Designing a minibinder against Vibrio CrcB

The target is the camphor resistance protein CrcB from Vibrio.

Target sequence: MFKVATILLSASLCSLSASAEDSIIRLSSQHSVSKTADQFVTTIQEKGFNVFARVDHKANAEKVGMELRPTQVVIFGNPKVGTKLMQCSQEVAIDLPQKALIYEDKQGKTWIAYNNPMYLKDRHGMKGCDQVLAKINGVLNNLASQAASN

Starting binder sequence: DNDPSALWAAGEEFGIDPDSAEARAIVRARREFNARMRAEGKLHEHDSQEDQARYQRELDEYLEEVRRRRQ

The two are predicted to dock like this:
């Protein structure tokens, strides 16, 4: 995918349709890591997704006397959706349930990130569930966007 | 007037058409449940695993009741 003006006369060999999709999709957030994660949990629960776990990696690092910038993982999903994916490839289970990573980078910016469903498709050779994967892709974008903004 | 992601999730969870009246009722019921929990100070953003499990159990019971009343 190219963001450049796609000036189609462009010598921007910057590669129309050239590269594989990024394996991780990330969005900047206008909130702290804690606030973004809390909003994400609220958003997914309101939309009918289960929260299976929250992992506060910074808190865990502090327990062992080590430093880490704020980093949280929310593990979430819908078991029926997950099962449909595993019916396409049982090995995708190693990457399920889906996870949202909320973290602060070294410039102090907060991000929310998740595995790109198309990366999971390619990694696990998934066939026969393109519609579910496309739907999941759109849903993940909406969930992350809502958590990252108001 | 209905959130497509929430309708899709209801359709997946309950094996129903996301465009159905039942899916819309489930989405509405979930919103009402969450609004009550928030008003009562029971909607937790920092929840322990135990609090999350209790929330999910109570929501599941409520949604099953809503579905039962429609059938």
């Amino acid at each position: 995918m190219f963001k450049v003006a796609t000036i189609l006369l462009s010598a921007s060999l910057c590669s129309l349709s050239a590269s594989a999709e990024d394996s991780i999709i990330r969005l900047s957030s206008q909130h702290s890591v804690s606030k973004t994660a809390d909003q994400f949990v609220t958003t997914i629960q309101e939309k009918g997704f289960n929260v299976f776990a929250r992992v506060d990696h910074k808190a865990n690092a502090e327990k062992v006397g080590m430093e880490l910038r704020p980093t949280q993982v929310v593990i979430f999903g819908n078991p029926k959706v997950g099962t449909k994916l595993m019916q396409c490839s049982q090995e995708v289970a190693i990457d399920l349930p889906q996870k949202a990573l909320i973290y602060e980078d070294k410039q102090g910016k907060t991000w929310i990130a998740y595995n790109n469903p198309m990366y999971l498709k390619d990694r696990h050779g998934m066939k026969g569930c393109d519609q579910v994967l496309a739907k999941i892709n759109g849903v993940l974008n909406n969930l992350a966007s809502q958590a990252a903004s108001n | 007037d209905n959130d497509p992601s929430a309708l899709w999730a209801a359709g997946e969870e309950f094996g129903i058409d996301p465009d159905s009246a039942e899916a819309r009722a489930i989405v509405r019921a979930r919103r009402e449940f969450n609004a009550r929990m928030r008003a009562e100070g029971k909607l937790h953003e920092h929840d322990s695993q135990e609090d999350q499990a209790r929330y999910q159990r109570e929501l599941d019971e409520y949604l099953e009741e809503v579905r039962r009343r429609r059938q």

All the structures here are predicted, and every change in binding comes from a computational assessment of those structures rather than from a measurement.

1. Does Trp8→Glu, in helix 1 of the starting binder, make it stickier to the target? No, it is predicted to be less sticky. Neither version can be placed reliably on the target, so contacts cannot tell us why. Trading a broad aromatic ring for a charged carboxylate may remove surface that the binder could bury. The starting sequence remains the best design so far, and each step builds on, and is compared with, whichever design holds that place.

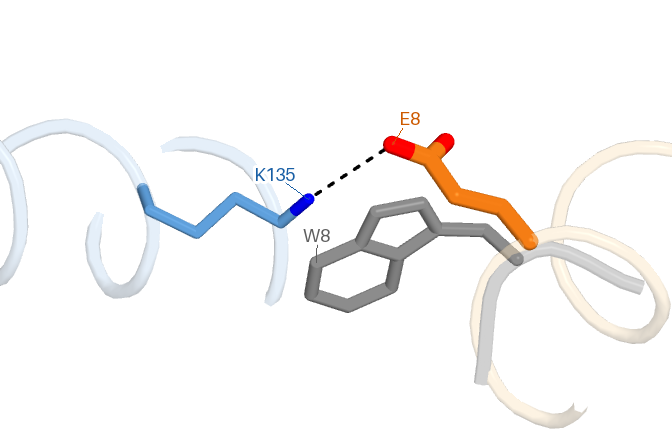
Trp8→Glu near target Lys135, with the old binder laid onto the new pose, the old side chain gray, the new one orange and the target's residues blue. Dashes in these pictures mark polar contacts in a single prediction; the discussion ignores those that don't recur across predictions.

2. Is binding lower or higher after Ser5→Val, also in helix 1? Far higher, in the prediction. With serine the binder has no dependable placement, whereas Val5 nestles against target Lys47, Phe49, Val139 and Asn142. A compact, branched hydrocarbon probably suits this partly greasy patch much better than a small hydroxyl that is comfortable in water. We carry Val5 forward.

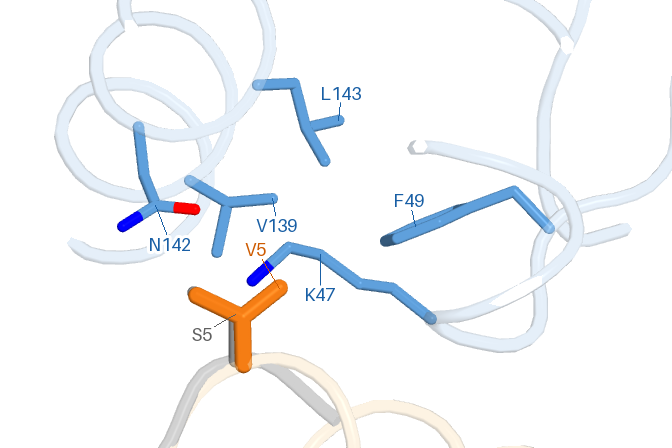
Ser5→Val with target Lys47, Phe49, Val139, Asn142 and Leu143.

3. Should Val5→Pro go into the affinity-maturation round? No; it seems to undermine the modelled binding. Proline still meets target Val139 and Asn142 but lets go of Lys47 and Phe49, so its ring seems to fill only part of the patch. Elsewhere, binder His46 and Gln52 gain hydrogen bonds to target Asp38 and Gln45 respectively, while binder Asn34 loses its bond to the Gln45 backbone. Valine stays.

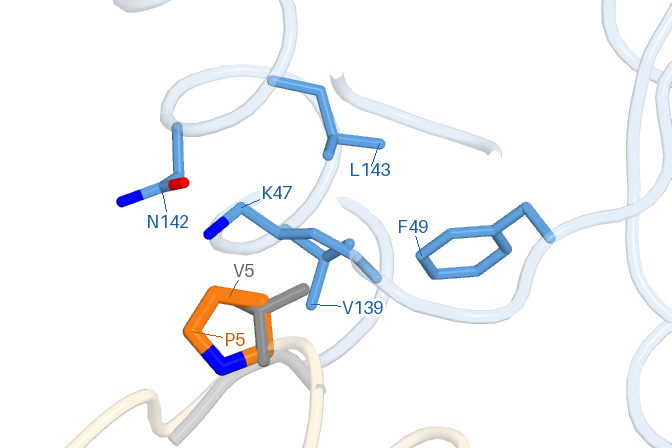
Val5→Pro with target Lys47, Phe49, Val139, Asn142 and Leu143.

4. Say we engineer Leu43→Arg into the binder's loop between helices 2 and 3. Gain, loss, or no real change? No real change is predicted. Leucine only grazes target Gln45, and arginine finds no lasting partner, so there is probably little to lose here in this design. The hydrogen bond from binder Asn34 to the target Gln45 backbone also goes, without evident cost. We keep Leu43.

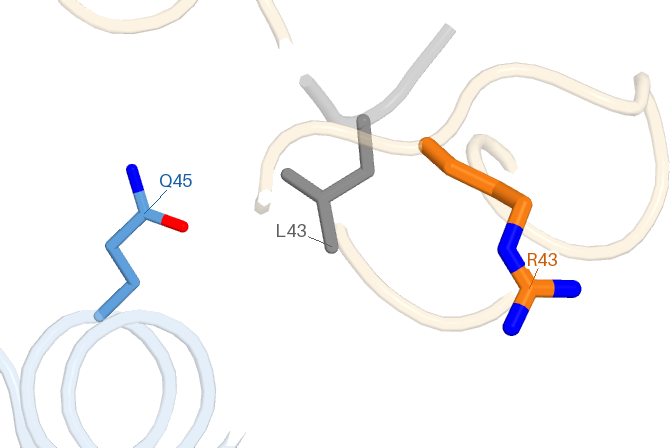
Leu43→Arg beside target Gln45.

5. Does Asp3→Ser, in the loop leading into helix 1, make the binder stickier? No, the model finds it less sticky. Aspartate forms a salt bridge with target Lys47, and serine replaces that with a hydrogen bond to the same lysine. Since the partner is unchanged, the missing negative charge is the likely cause. Asp3 stays.

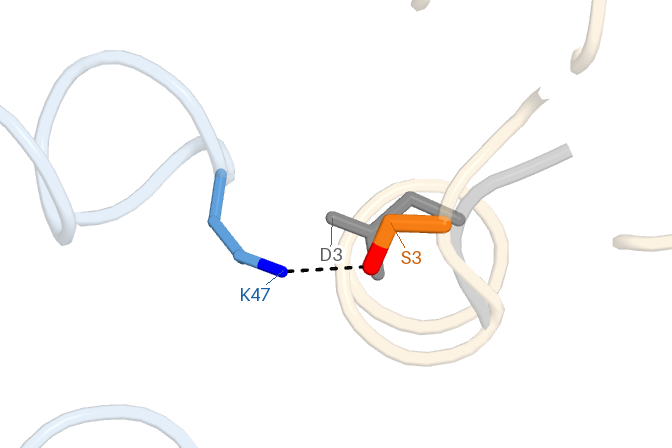
Asp3→Ser beside target Lys47.

6. Is binding lower or higher after Gln52→Tyr, in the binder's helix 3? Neither; the prediction is essentially the same. Glutamine rests on target Val51, and tyrosine extends that contact to Val41 and Arg54. Binder His44 also gains packing and a hydrogen bond with target Thr42. However, hydrogen bonds disappear between binder Asn34 and the target Gln45 backbone, and between the binder Glu45 backbone and target Arg54. The gains and losses may cancel, and we keep Gln52.

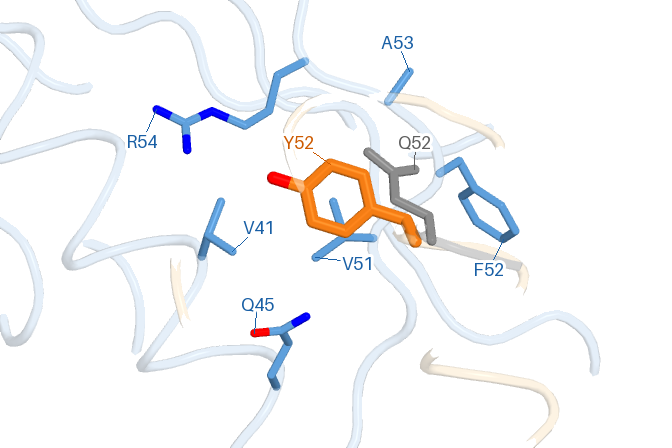
Gln52→Tyr with target Val41, Gln45, Val51, Phe52, Ala53 and Arg54.

7. Does Glu45→Pro, in the loop after helix 2, belong in the affinity-maturation round? Yes; it boosts predicted binding greatly. Either residue lies against target Asp38 and hydrogen-bonds through its backbone to target Arg54. What changes is nearby: binder His46 gains a hydrogen bond to target Asp38, and binder Gln52 to target Gln45. Proline restricts the backbone and may hold the loop in a useful shape, and removing a negative charge beside Asp38 could help too. Pro45 joins Val5 in the best design so far.

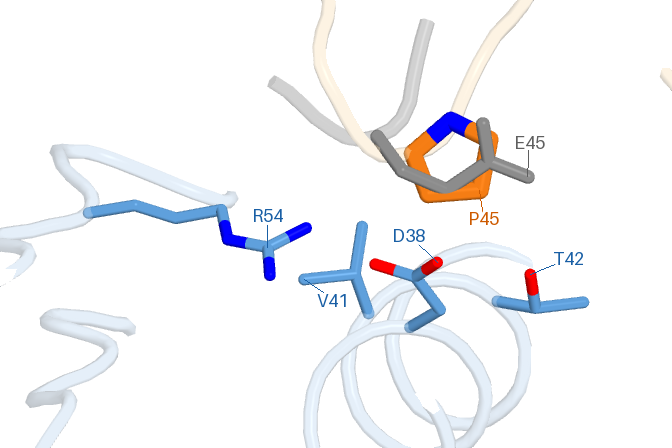
Glu45→Pro with target Asp38, Val41, Thr42 and Arg54.

8. Suppose we now make Pro45→Val. Gain, loss, or no real change? A large predicted loss. Valine keeps neither proline's packing against target Asp38 nor its backbone bond to target Arg54, and the hydrogen bonds just gained by binder His46 and Gln52 vanish. Valine is also uncharged and similar in size, so this step suggests that proline's value lies in how it shapes the loop. Pro45 stays.

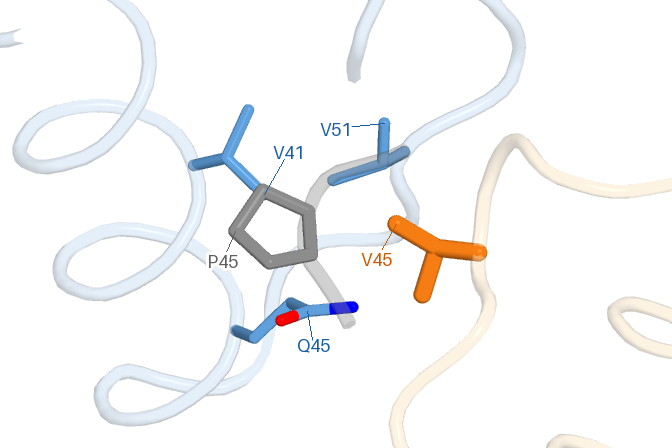
Pro45→Val with target Val41, Gln45 and Val51, the old binder laid onto the new pose.

9. Does Leu43→Phe, in the same loop, make the binder stickier? No, it is computed to be less sticky. Where leucine merely brushes target Gln45, the ring presses against both Thr42 and Gln45, and binder Pro45 now reaches target Val41. Yet binder Gln52 loses its hydrogen bond to target Gln45. The added bulk may disturb the arrangement around that glutamine by more than the new packing repays. We keep leucine.

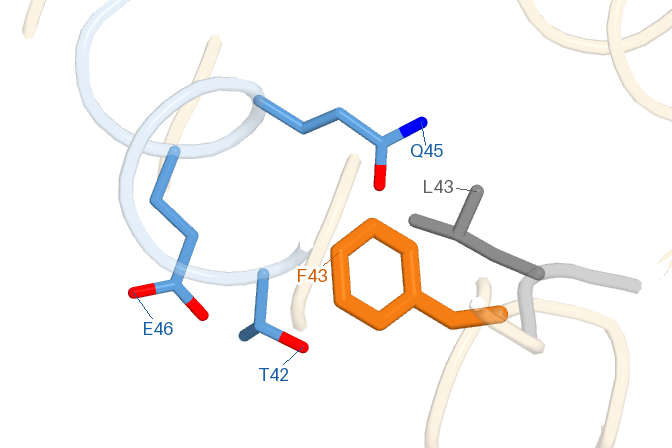
Leu43→Phe with target Thr42, Gln45 and Glu46.

10. Is binding lower or higher after His46→Tyr, further along that loop? Far lower, the model says. Histidine lies against target Asp38 and hydrogen-bonds to it, while tyrosine settles on target Val51 and Arg54 instead. Binder Pro45 loses its hold on Asp38 and Arg54, and binder Gln52 its bond to target Gln45. The longer tyrosine probably cannot place a donor where histidine does, and the loop shifts as a result. His46 stays.

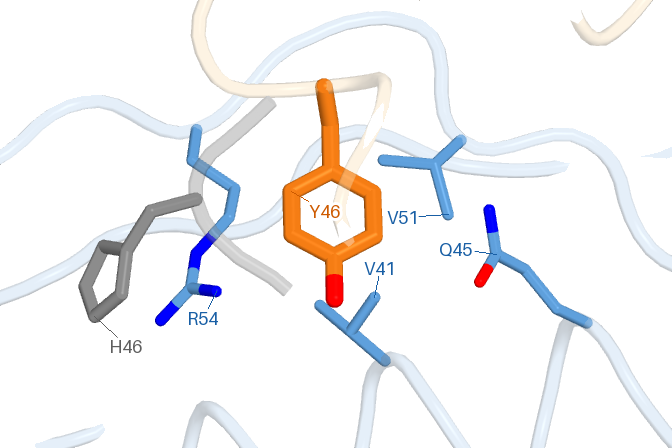
His46→Tyr with target Val41, Gln45, Val51 and Arg54, the old binder laid onto the new pose.

11. Should we take Arg38→Lys, in the binder's helix 2, into affinity maturation? No; it is expected to undermine binding. Both residues form a salt bridge with target Glu46, so the contacts do not explain the difference. Arginine's longer reach and flat, forked end may simply fit a carboxylate better. We keep Arg38.

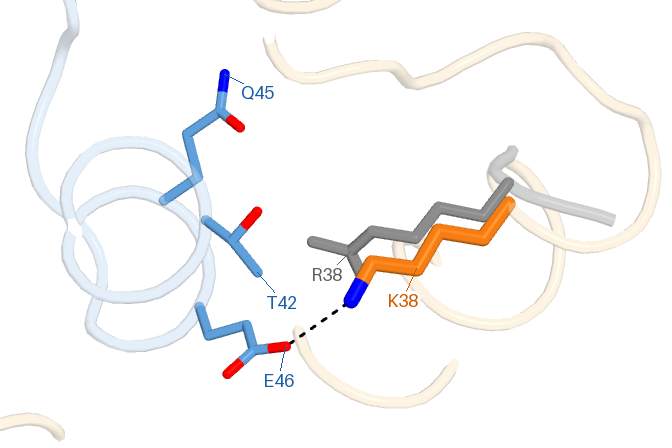
Arg38→Lys with target Thr42, Gln45 and Glu46.

12. Say we put Asp47→Met into the loop before helix 3. Gain, loss, or no real change? A predicted gain. Aspartate has no consistent contact with the target, and methionine only skims target Gln45. The neighbors sit closer, though: binder Leu43 now packs against that glutamine, and binder Pro45 against target Val41. The benefit may therefore be indirect, with a nonpolar residue letting the loop settle onto the surface. We carry Met47 forward with Val5 and Pro45.

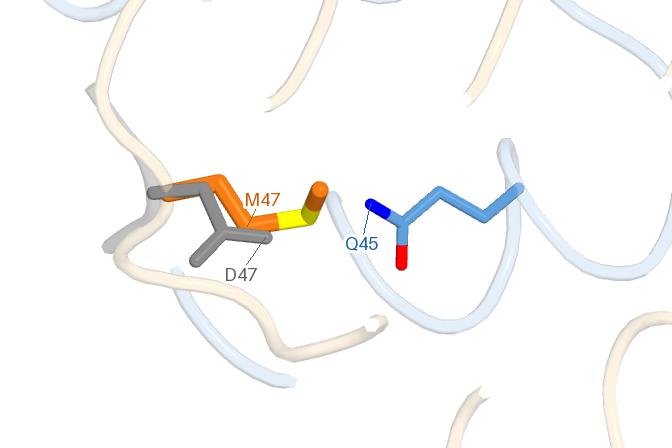
Asp47→Met beside target Gln45.

13. Does Asn34→Lys, in helix 2, make the binder stickier? No, far less sticky by prediction. Lysine preserves asparagine's hydrogen bond to the target Gln45 backbone and adds packing against target Gln45 and Glu46, but binder Leu43 loses its seat on Gln45. The long side chain may crowd this spot, although the contacts alone hardly account for so large a drop. Asn34 stays.

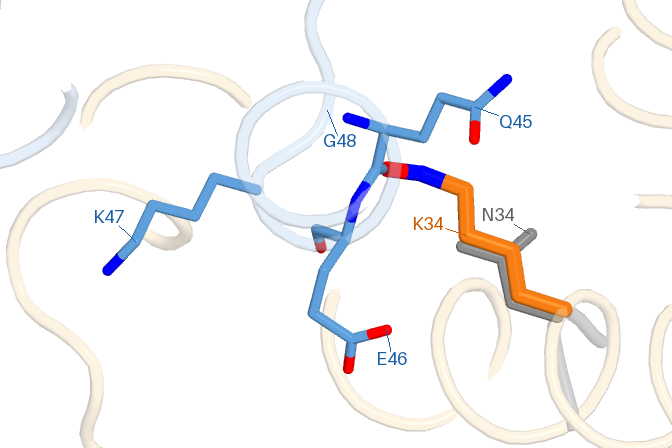
Asn34→Lys with target Gln45, Glu46, Lys47 and Gly48.

14. Is binding lower or higher after Ala6→Trp, in helix 1? Modelled binding is much lower. Alanine tucks against target Lys47; tryptophan touches both Lys47 and Glu46, and the backbone of binder His44 gains a hydrogen bond to target Gln45. Those additions do not explain a loss. One possibility is that a bulky ring fits poorly against charged residues where a methyl group allows a close approach. We keep Ala6.

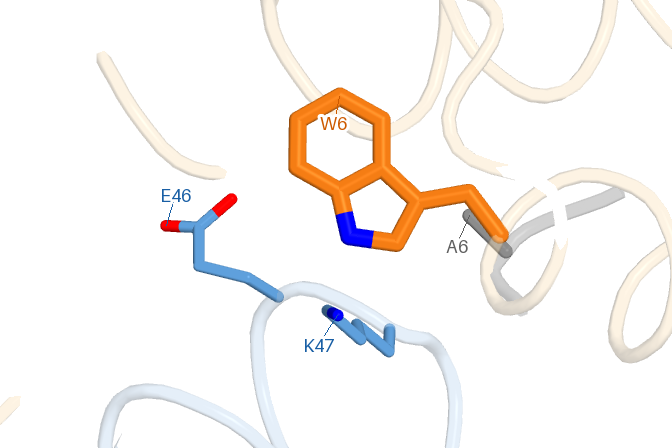
Ala6→Trp with target Glu46 and Lys47.

15. Should the loop edit His44→Gln go into the affinity-maturation round? It is optional; predicted binding seems unaffected. Either side chain makes only glancing contact with target Gln45, which probably explains the tolerance. Around it, binder Arg38 gains packing on target Glu46, binder His46 shifts its packing from target Asp38 to Arg54, and binder Gln56 loses its hydrogen bond to target Asn50. With no net advantage, the best design so far keeps His44.

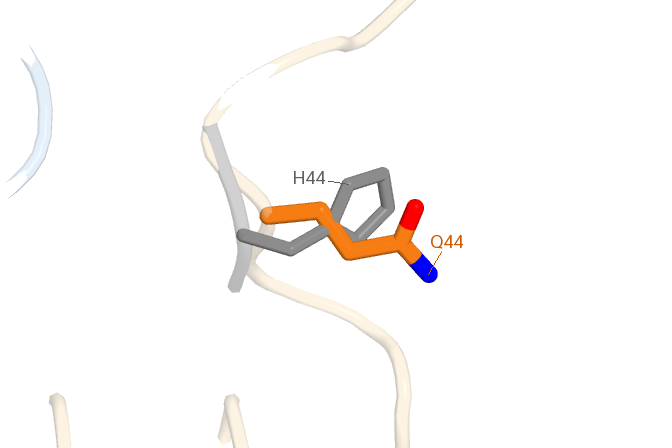
His44→Gln, with no target residue close enough to be drawn.

16. Imagine Glu12→Lys in the binder's helix 1. Gain, loss, or no real change? A loss, as computed. Both side chains lean on target Val81, but only glutamate makes a salt bridge with target Lys84. Reversing the charge likely turns that attraction into repulsion, and binder Val5 also slips away from target Val139. Glu12 stays.

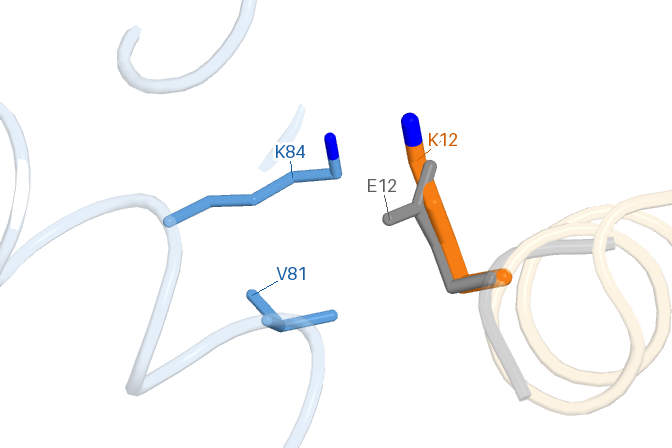
Glu12→Lys with target Val81 and Lys84.

17. Does Glu13→Trp, next along that helix, make the binder stickier? No, it is predicted to be about equally sticky. Glutamate's hydrogen bond to target Asn78 gives way to ring packing against target Pro79 and Lys80, while the backbone bond to Lys80 survives. Binder Gln49 also gains a hydrogen bond to the backbone of target Phe52. This looks like an even exchange, and we keep Glu13.

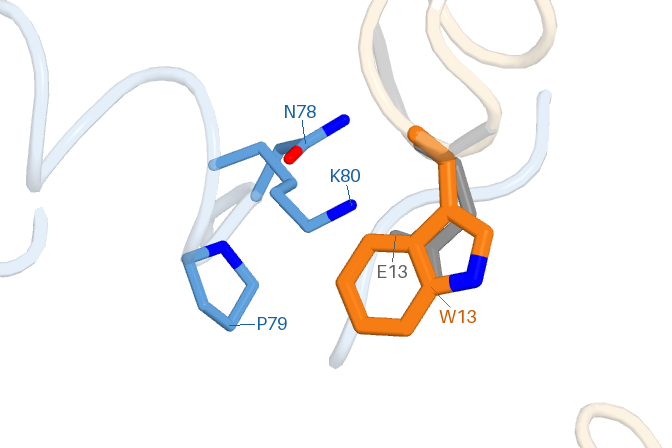
Glu13→Trp with target Asn78, Pro79 and Lys80.

18. Is binding lower or higher after Leu43→Gln, in the loop following helix 2? Lower, according to the model. Leucine has rested against target Gln45 since step 12, and glutamine replaces that packing with a hydrogen bond. Binder Gln52 and Gln56 also lose their packing on target Val51 and Asn50 respectively. A hydrogen bond that must compete with water probably cannot make up for the looser fit. Leu43 stays.

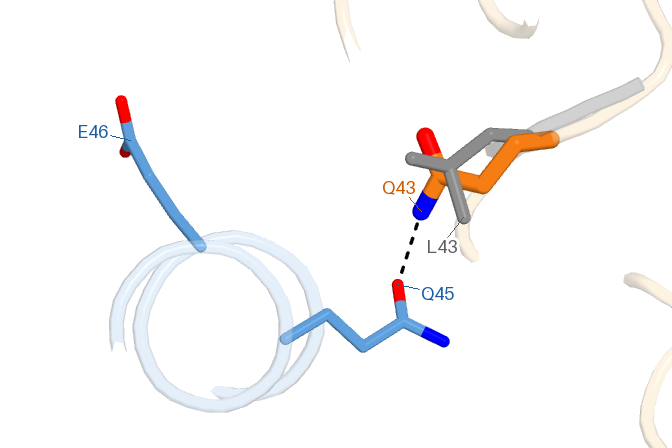
Leu43→Gln with target Gln45 and Glu46.

19. Should Gln52→Trp, in helix 3, go forward to affinity maturation? No; it seems to undermine predicted binding severely. Glutamine lies on target Val51, whereas tryptophan moves to target Val41 and Gln45. That target glutamine loses both its backbone bond with binder Asn34 and its packing with binder Leu43. Tyrosine keeps the Val51 contact and is tolerated in step 6, on an earlier design, so the trouble may be where this larger ring lands. We keep Gln52.

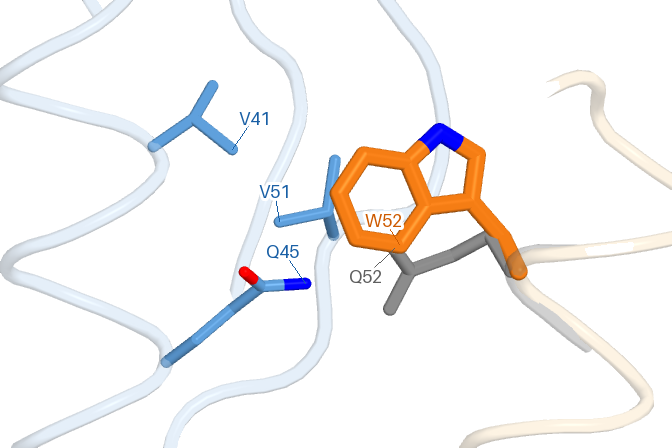
Gln52→Trp with target Val41, Gln45 and Val51.

The best design overall carries Ser5→Val/Glu45→Pro/Asp47→Met. It is predicted to bind far better than the start, and its interface is modelled with confidence.

Final binder sequence: DNDPVALWAAGEEFGIDPDSAEARAIVRARREFNARMRAEGKLHPHMSQEDQARYQRELDEYLEEVRRRRQ

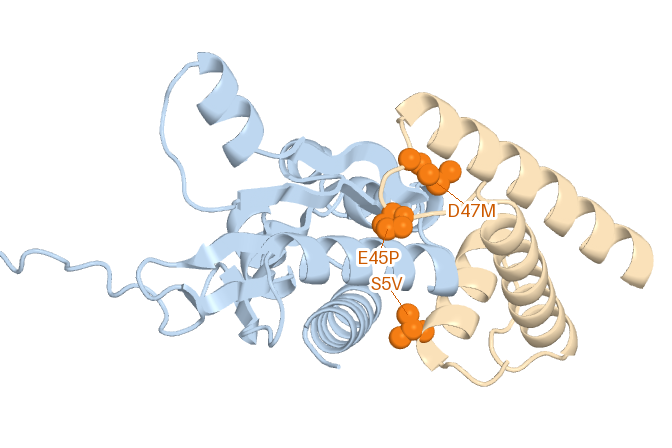
The whole final complex, with the target pale blue, the binder pale orange and the side chains that differ from the start as orange spheres.

So what does this target want from a binder? Along helix 1, the predictions favor nonpolar side chains gathered around target Phe49. Binder Val5, Trp8 and Ala9 all meet that ring, with Val5 and Trp8 also covering target Val139. Position 5 does best with the compact, branched valine, and position 6 with the small alanine. Around this patch, the predictions favor complementary charges: binder Asp3 with target Lys47, binder Glu12 with target Lys84, and binder Arg38 with target Glu46.

In the loop between helices 2 and 3, they favor a rigid proline at binder position 45 and a hydrogen-bonding histidine at 46, both against target Asp38, along with flexible nonpolar residues, Leu43 and Met47, near target Gln45. Modest polar side chains support the loop on either side, with binder Asn34 at the target Gln45 backbone, and binder Gln52 and Gln56 on target Val51 and Asn50. Binder positions 13 and 44 allow some freedom.

The predictions argue against removing or reversing the paired charges, putting a charge at binder position 8 or a lysine at 34, and installing tryptophan at 6 or 52, phenylalanine at 43 or tyrosine at 46. On this surface, they favor a side chain that fits its place and preserves its neighbors' contacts over one that merely touches more of the target.